# Fitting a minibinder to a YCII-related protein

A tryptophan juts from a helix of our target, a YCII-related domain-containing protein from Streptomyces, with leucines, alanines and proline-bearing loops nearby. An 85-residue minibinder lays its third and fourth helices across this patch. Nothing here was tested at the bench: all structures and effects on binding are model predictions.

Target: MYLVHLHLGPHPAGLELPEDTARAIADAAPPASALRHVTVHAADEPAVGLYLAAGGPEQAEVTARLLWWSTVAARPRLGGWPLLGTRVTISLPTAR

Starting binder: SKKKILFELIELLRSEGKFDEALAALKKLREESDDEDPIMRLVIATLERIVRIFEKAEKDGEDSEAVLRSIDEGLEDIREILASL

Modelled complex:
């Protein structure tokens, strides 16, 4: 499993990500994204963490980018923050 | 090829706004991709959502400039993704 962090630039109108952004992303995620969990750090330069089941780090990065644009298209109120970059890390599965 | 068709669709969406043609082509591609790569399915699903945003903005005159610029950024990113496949 991979963690992909999306680094968003500031909104041109100075908006902050809504408090329900993580839920909105999870609700809008296409099944093919294999999204497992979402974290959001709402700030002037917000960060979104996407936990993805993917075949490799390159596939995880591509999936995360597509998931973000698909989410914005499904929830236009999440649009306006530029996507400045992505960072992929290997995430250990949570065993319970 | 499906990749070439998707490149042409992105170009069409950015330049001409022929949304009915784009949706029909995407529907056909989705039907042909049921057993295919999840990345390709994501591209198709994302483009369908984008077409509907542009269609709504044209009809309703809704034009959050920040949102539309964000969607145009998304189209360029999807083009780059397709080029890397």
């Amino acid at each position: 499993m991979y963690l992909v962090h999306l680094h968003l630039g500031p909104h041109p109108a100075g908006l902050e990500l809504p408090e329900d952004t993580a839920r909105a992303i999870a609700d809008a995620a296409p099944p093919a994204s294999a999204l497992r969990h979402v974290t959001v750090h709402a700030a002037d330069e917000p960060a979104v963490g996407l936990y993805l089941a993917a075949g490799g780090p390159e596939q995880a990065e591509v999936t995360a980018r597509l998931l973000w644009w698909s989410t914005v298209a499904a929830r236009p109120r999440l649009g306006g923050w530029p996507l400045l970059g992505t960072r992929v890390t290997i995430s250990l599965p949570t065993a319970r | 090829s499906k990749k070439k068709i998707l490149f042409e669709l992105i170009e069409l969406l950015r330049s001409e706004g022929k949304f009915d043609e784009a949706l029909a082509a995407l529907k056909k591609l989705r039907e042909e991709s049921d057993d295919e790569d999840p990345i390709m399915r994501l591209v198709i699903a994302t483009l369908e959502r984008i077409v509907r945003i542009f269609e709504k903005a044209e009809k309703d005159g809704e034009d959050s400039e920040a949102v539309l610029r964000s969607i145009d950024e998304g189209l360029e990113d999807i083009r780059e993704i397709l080029a890397s496949l």

Every swap is made in the binder, and each trial is compared with the working design, the best one up to that point.

## Trial 1: E80->W

Binder E80, on helix 4, only grazes target R65. What does a tryptophan do here?

Prediction: The design ranks about the same. W80 finds no lasting contact, so its ring probably adds nothing to the interface. The swap is dropped.

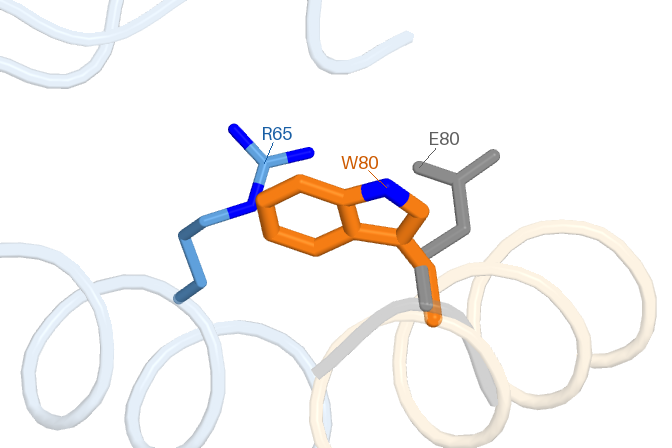
E80->W near target R65, with the old side chain in gray, the new one in orange and target residues in blue. Only one of the repeated predictions is pictured each time, with dashes for its possible hydrogen bonds; the text counts only contacts that most of the models share.

## Trial 2: G74->I

Binder G74, on helix 4, sits just within reach of target W69. How does isoleucine fare?

Prediction: It ranks worse, and glycine stays. I74 meets target W69 and V72, but several contacts elsewhere slip. The added bulk may disturb how the helices seat.

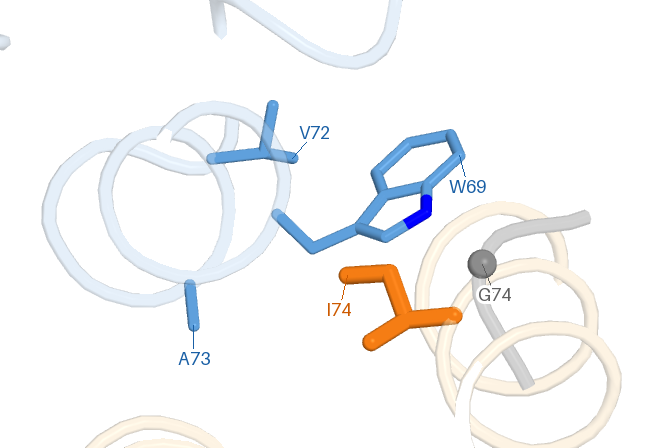
G74->I with target W69, V72 and A73.

## Trial 3: R49->N + A66->G + E80->R

Binder R49, on helix 3, hydrogen-bonds to target A28 and S70 and lies along A73 and A74. Binder A66 skims target H11, P12 and G80, while E80 grazes target R65. What if all three change?

Prediction: The result is less likely to bind, by the model, and is set aside. N49 retains only target A73, G66 has no stable partner, and R80 brings positive charge close to target R65. Lost hydrogen bonds and charge repulsion are both plausible causes.

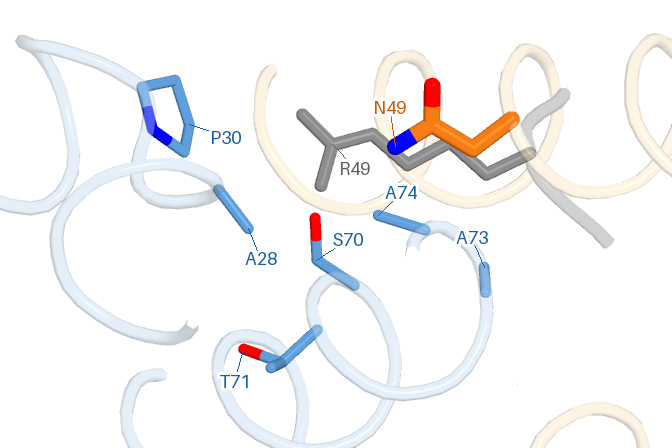
R49->N with target A28, P30, S70, T71, A73 and A74.

## Trial 4: I53->A

Binder I53, on helix 3, rests against target A73. What happens when it shrinks to alanine?

Prediction: The swap is predicted to boost binding and enters the working design. A53 hardly reaches target A73, but binder A45 now meets target P30, and binder T46 hydrogen-bonds to the backbone of target L66. A smaller side chain may let helix 3 settle more snugly.

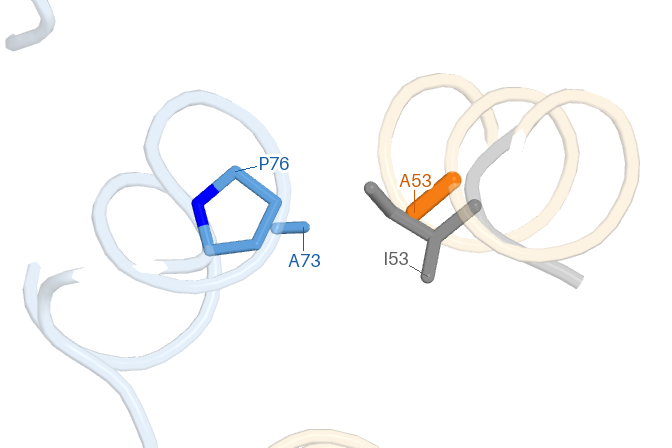
I53->A with target A73 and P76.

## Trial 5: V67->K

Binder V67, on helix 4, touches target P76 and G79. How does lysine compare?

Prediction: The ranking is essentially unchanged, so valine stays. K67 still meets target P76, presumably through its hydrocarbon stem. A hydrogen bond from binder S70 to target G80 disappears, perhaps offset by new contacts elsewhere.

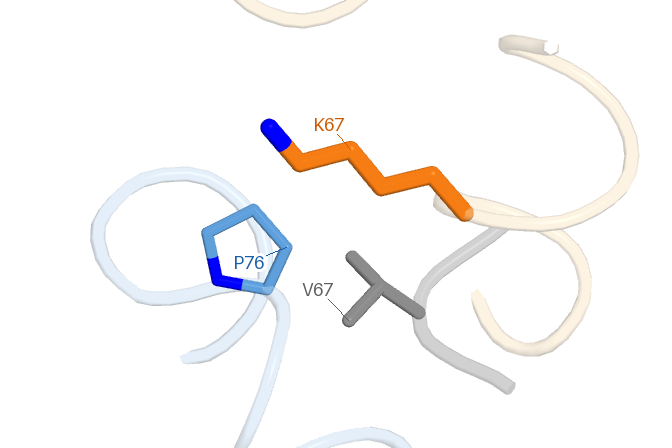
V67->K beside target P76, with the old binder laid onto the new pose.

## Trial 6: A66->Y

Binder A66, on helix 4, now leans on target P12. What comes of a tyrosine?

Prediction: There is no clear gain or loss, and the swap is not kept. Y66 spreads over target H11, P12 and A13 and forms a backbone hydrogen bond with target G80. Binder T46 loses its own hydrogen bond, so the changes may cancel.

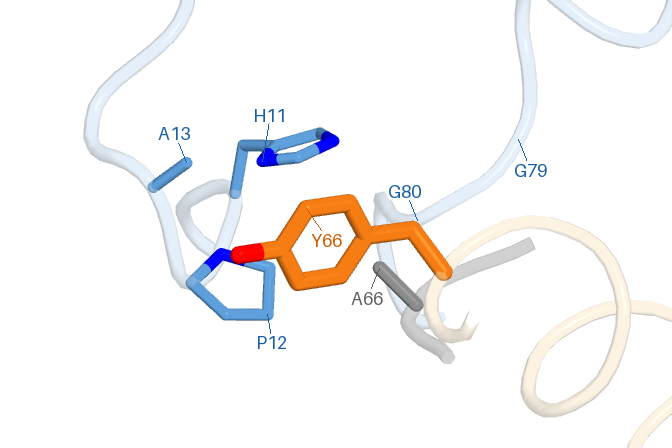
A66->Y with target H11, P12, A13, G79 and G80.

## Trial 7: I81->Q

Binder I81, late in helix 4, sits against target V62 and L66. Does glutamine suit this spot?

Prediction: This is a predicted loss, and isoleucine remains. Q81 touches target V62 and R65 but leaves L66. A polar amide is probably a poor partner for this greasy patch.

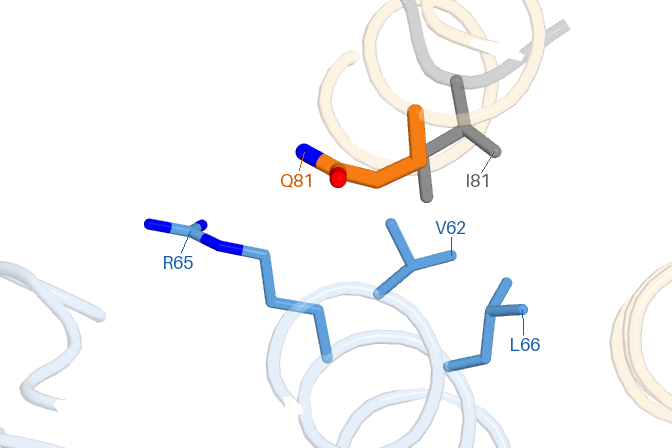
I81->Q with target V62, R65 and L66.

## Trial 8: L42->I + T46->V + V67->K

Binder L42, on helix 3, nestles among target P30, A32, S33, T63 and L66. Binder T46 hydrogen-bonds to target L66 and touches W69 and S70, while binder V67 meets target P76 and G79. How does this combination do?

Prediction: It ranks worse and is discarded. I42 loses target P30, V46 has no hydroxyl to offer the backbone of target L66, and K67 bonds to the backbone of target A73. Since V67->K alone was neutral, suspicion falls on the helix 3 swaps, though neither is isolated.

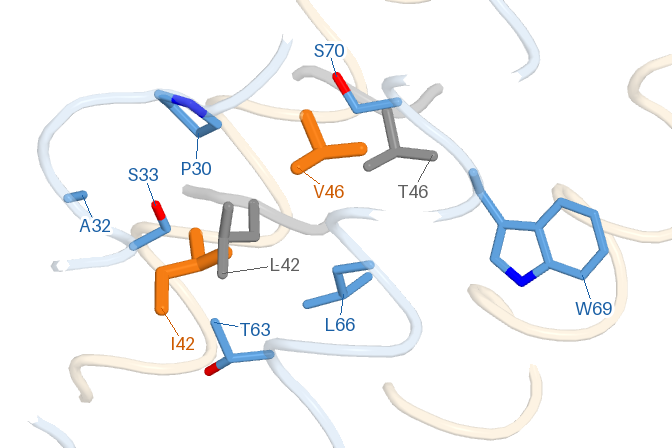
L42->I + T46->V with target P30, A32, S33, T63, L66, W69 and S70.

## Trial 9: R41->Q + L42->M + E80->L

Binder R41, on helix 3, touches target A32. Binder L42 occupies the pocket between target P30 and L66, and binder E80 grazes target R65. What do these swaps do together?

Prediction: The design is more likely to bind, by the model, and all three swaps carry forward. M42 trades target T63 for L67, Q41 only brushes target A32, and L80 has no lasting contact. Flexible methionine may fit the pocket better, but the credit belongs to the set.

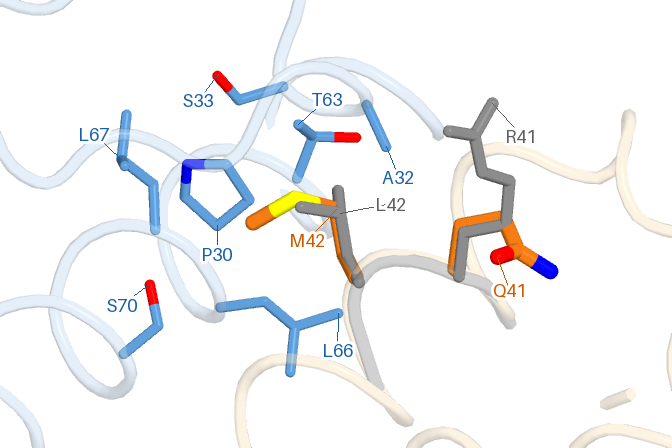
L42->M + R41->Q with target P30, A32, S33, T63, L66, L67 and S70.

## Trial 10: M42->Y

Binder M42 contacts target P30, A32, S33, L66 and L67. What about an aromatic ring in that pocket?

Prediction: It ranks far worse, so methionine stays. Y42 reaches most of the same residues, but binder A45 and R49 come off target P30, and binder T46 loses its hydrogen bond. The rigid ring probably props helix 3 out of position.

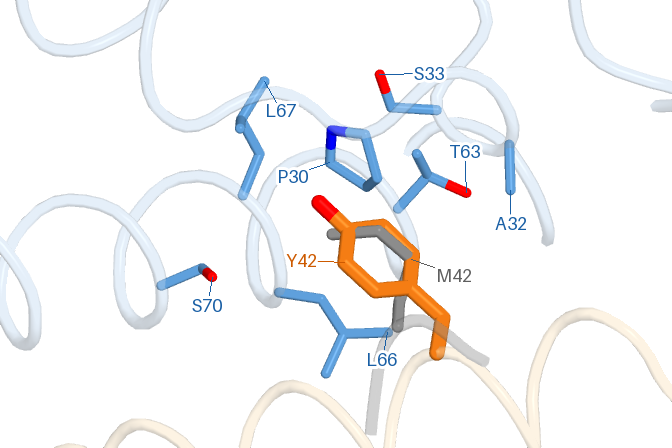
M42->Y with target P30, A32, S33, T63, L66, L67 and S70.

## Trial 11: E73->F

Binder E73, on helix 4, lies against target W69 and P82. How does phenylalanine do beside the tryptophan?

Prediction: The swap brings a large predicted loss and is rejected. F73 scarcely meets target W69 and lets go of P82, while binder R49 loses several contacts. The ring apparently cannot follow the path of glutamate's slender chain.

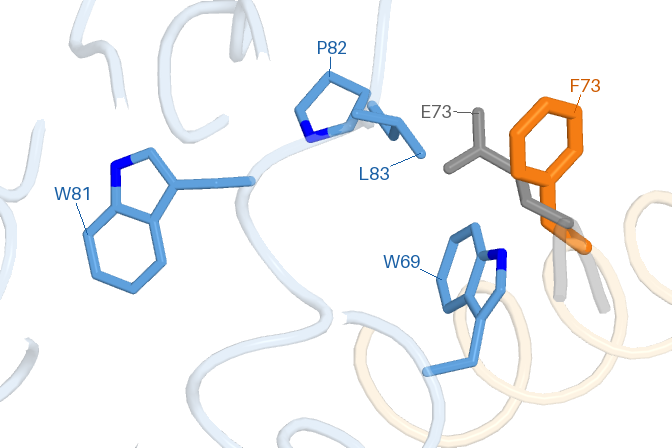
E73->F with target W69, W81, P82 and L83.

## Trial 12: T46->Q + R49->F + V67->L

Binder T46 hydrogen-bonds to the backbone of target L66, and binder R49 to that of target A28 and S70. Binder V67 touches target P76 and G79. What follows from replacing all three?

Prediction: Binding is predicted to diminish sharply, and none is kept. Q46 touches target L66, F49 lies on target A28, S70 and A73, and L67 retains only target P76. The backbone hydrogen bonds are gone, a likely cause, although the swaps cannot be judged separately.

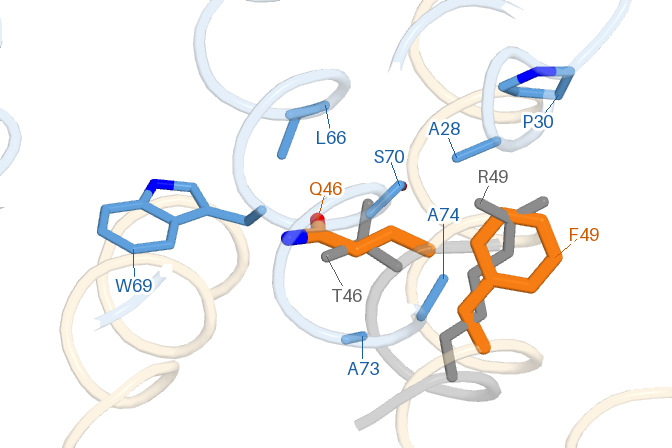
R49->F + T46->Q with target A28, P30, L66, W69, S70, A73 and A74.

## Trial 13: S70->M

Binder S70, on helix 4, hydrogen-bonds to the backbone of target G80. How does methionine compare?

Prediction: The design is far less likely to bind, by the model, and serine stays. M70 touches target V72 and A73 instead, and helix 3 loses contacts with target P30. Greasy contact seems a poor substitute for a small polar group beside this loop.

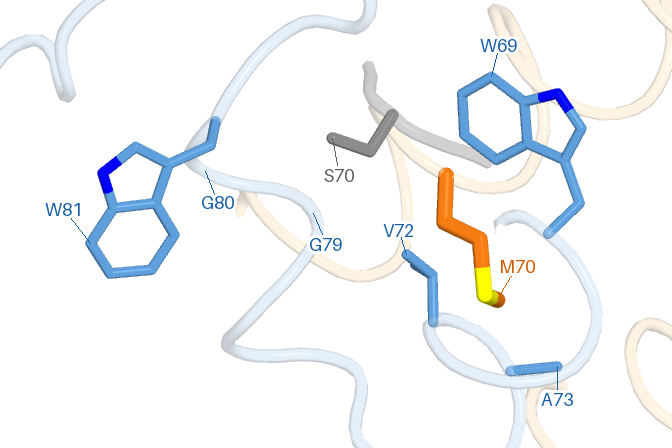
S70->M with target W69, V72, A73, G79, G80 and W81.

## Trial 14: D63->A

Binder D63, in the loop before helix 4, touches target P76. What does alanine change?

Prediction: It ranks worse and is dropped. A63 has no steady partner, and binder A66 and E73 lose target P12 and P82. Aspartate often stabilizes the start of a helix, so it may help position helix 4.

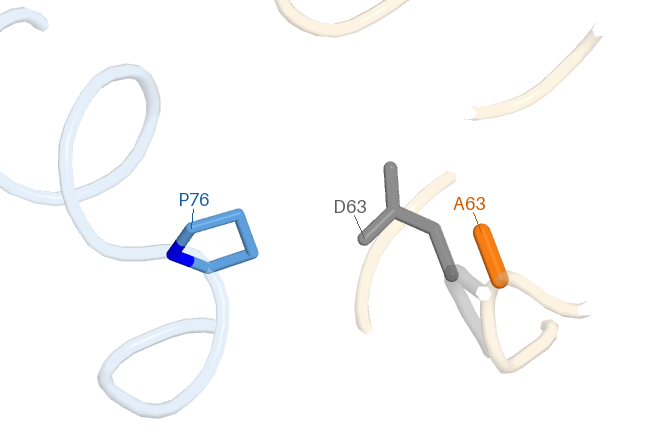
D63->A near target P76.

## Trial 15: A53->L

Binder A53 only just reaches target A73. What happens with leucine?

Prediction: A predicted loss follows, and alanine is retained. L53 touches target A73 and P76, but binder D63, A66 and E73 lose contacts with the target's loops and P76. With isoleucine also ranking below alanine, bulk here probably acts as a wedge.

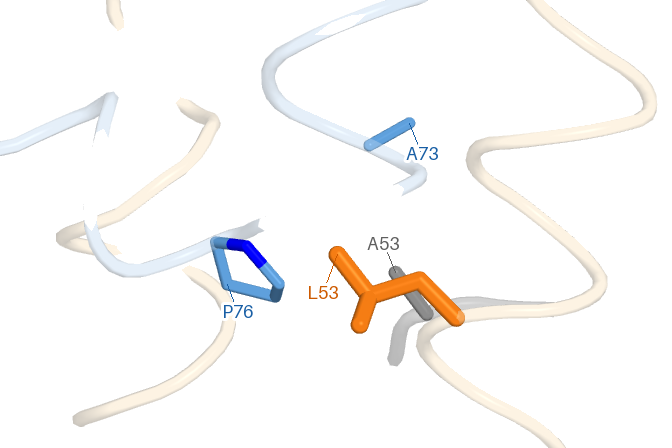
A53->L with target A73 and P76.

## Trial 16: S70->A

Binder S70 offers a hydrogen bond to the backbone of target G80. What if only its hydroxyl is removed?

Prediction: The design ranks far worse, and serine is kept. A70 touches target G79, but the bond is gone and helix 3 again leaves target P30. Both small and large nonpolar replacements do badly, which points to the hydroxyl. Trial 5 lost this bond without penalty, however, so it may not be the whole explanation.

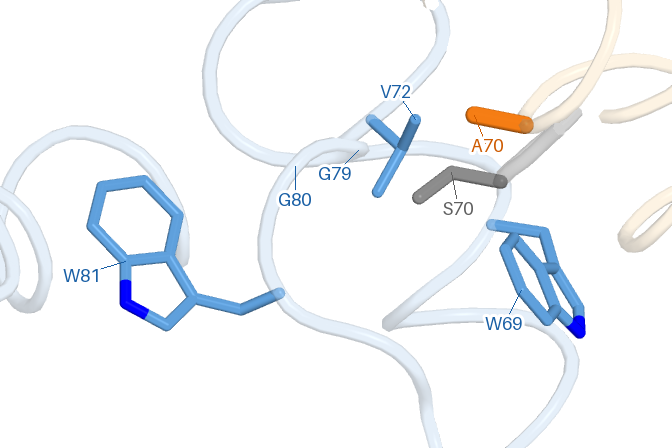
S70->A with target W69, V72, G79, G80 and W81.

## Trial 17: I81->L

Binder I81 rests on target V62 and L66. Does its isomer leucine behave differently?

Prediction: The two rank about level, and isoleucine stays. L81 keeps target V62, while binder I78 picks up target L66. Given the glutamine result, hydrophobic character seems to matter more here than exact shape.

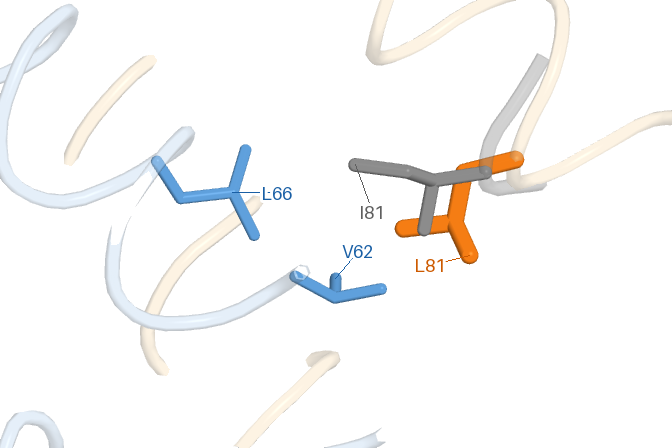
I81->L with target V62 and L66.

## The final design

The best design comes from trial 9 and carries R41->Q + L42->M + I53->A + E80->L. It ranks far better than the start, and its interface is predicted with confidence.

Final binder: SKKKILFELIELLRSEGKFDEALAALKKLREESDDEDPIMQMVIATLERIVRAFEKAEKDGEDSEAVLRSIDEGLEDIRLILASL

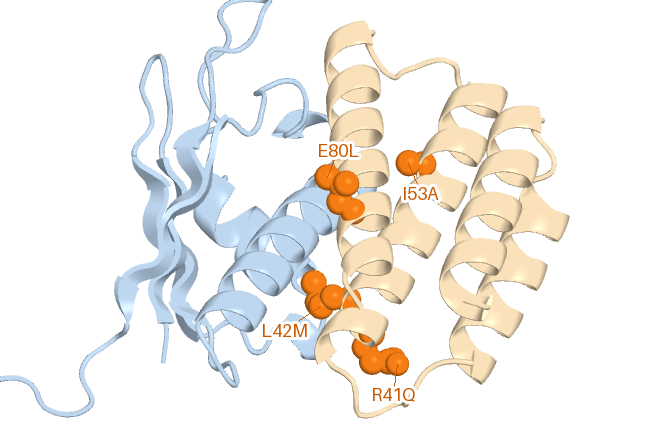
The final complex, with the target in pale blue, the binder in pale orange and the side chains that differ from the start as orange spheres.

## What this target wants

On binder helix 3, the predictions favor a flexible hydrophobic residue at 42, between target P30, L66 and L67, and a small one at 53, facing target A73. Binder T46 and R49 hydrogen-bond to the target's backbone and look worth keeping, though they were only replaced alongside other swaps.

On and just before helix 4, they favor aspartate at 63, serine at 70 beside target G80, glutamate at 73 against target W69, and isoleucine or leucine at 81. Binder D77, which forms a salt bridge with target R65 and a hydrogen bond with W69, was never varied, nor were the hydrophobic contacts of binder I39 and V43. Binder positions 66, 67 and 80 each tolerate a quite different side chain.

The predictions argue against the aromatic rings tried at binder positions 42 and 73, bulk at 53 and 74, nonpolar residues at 70 and a polar amide at 81. A new contact is often outweighed by those it displaces, so the model favors side chains that let both helices stay seated together.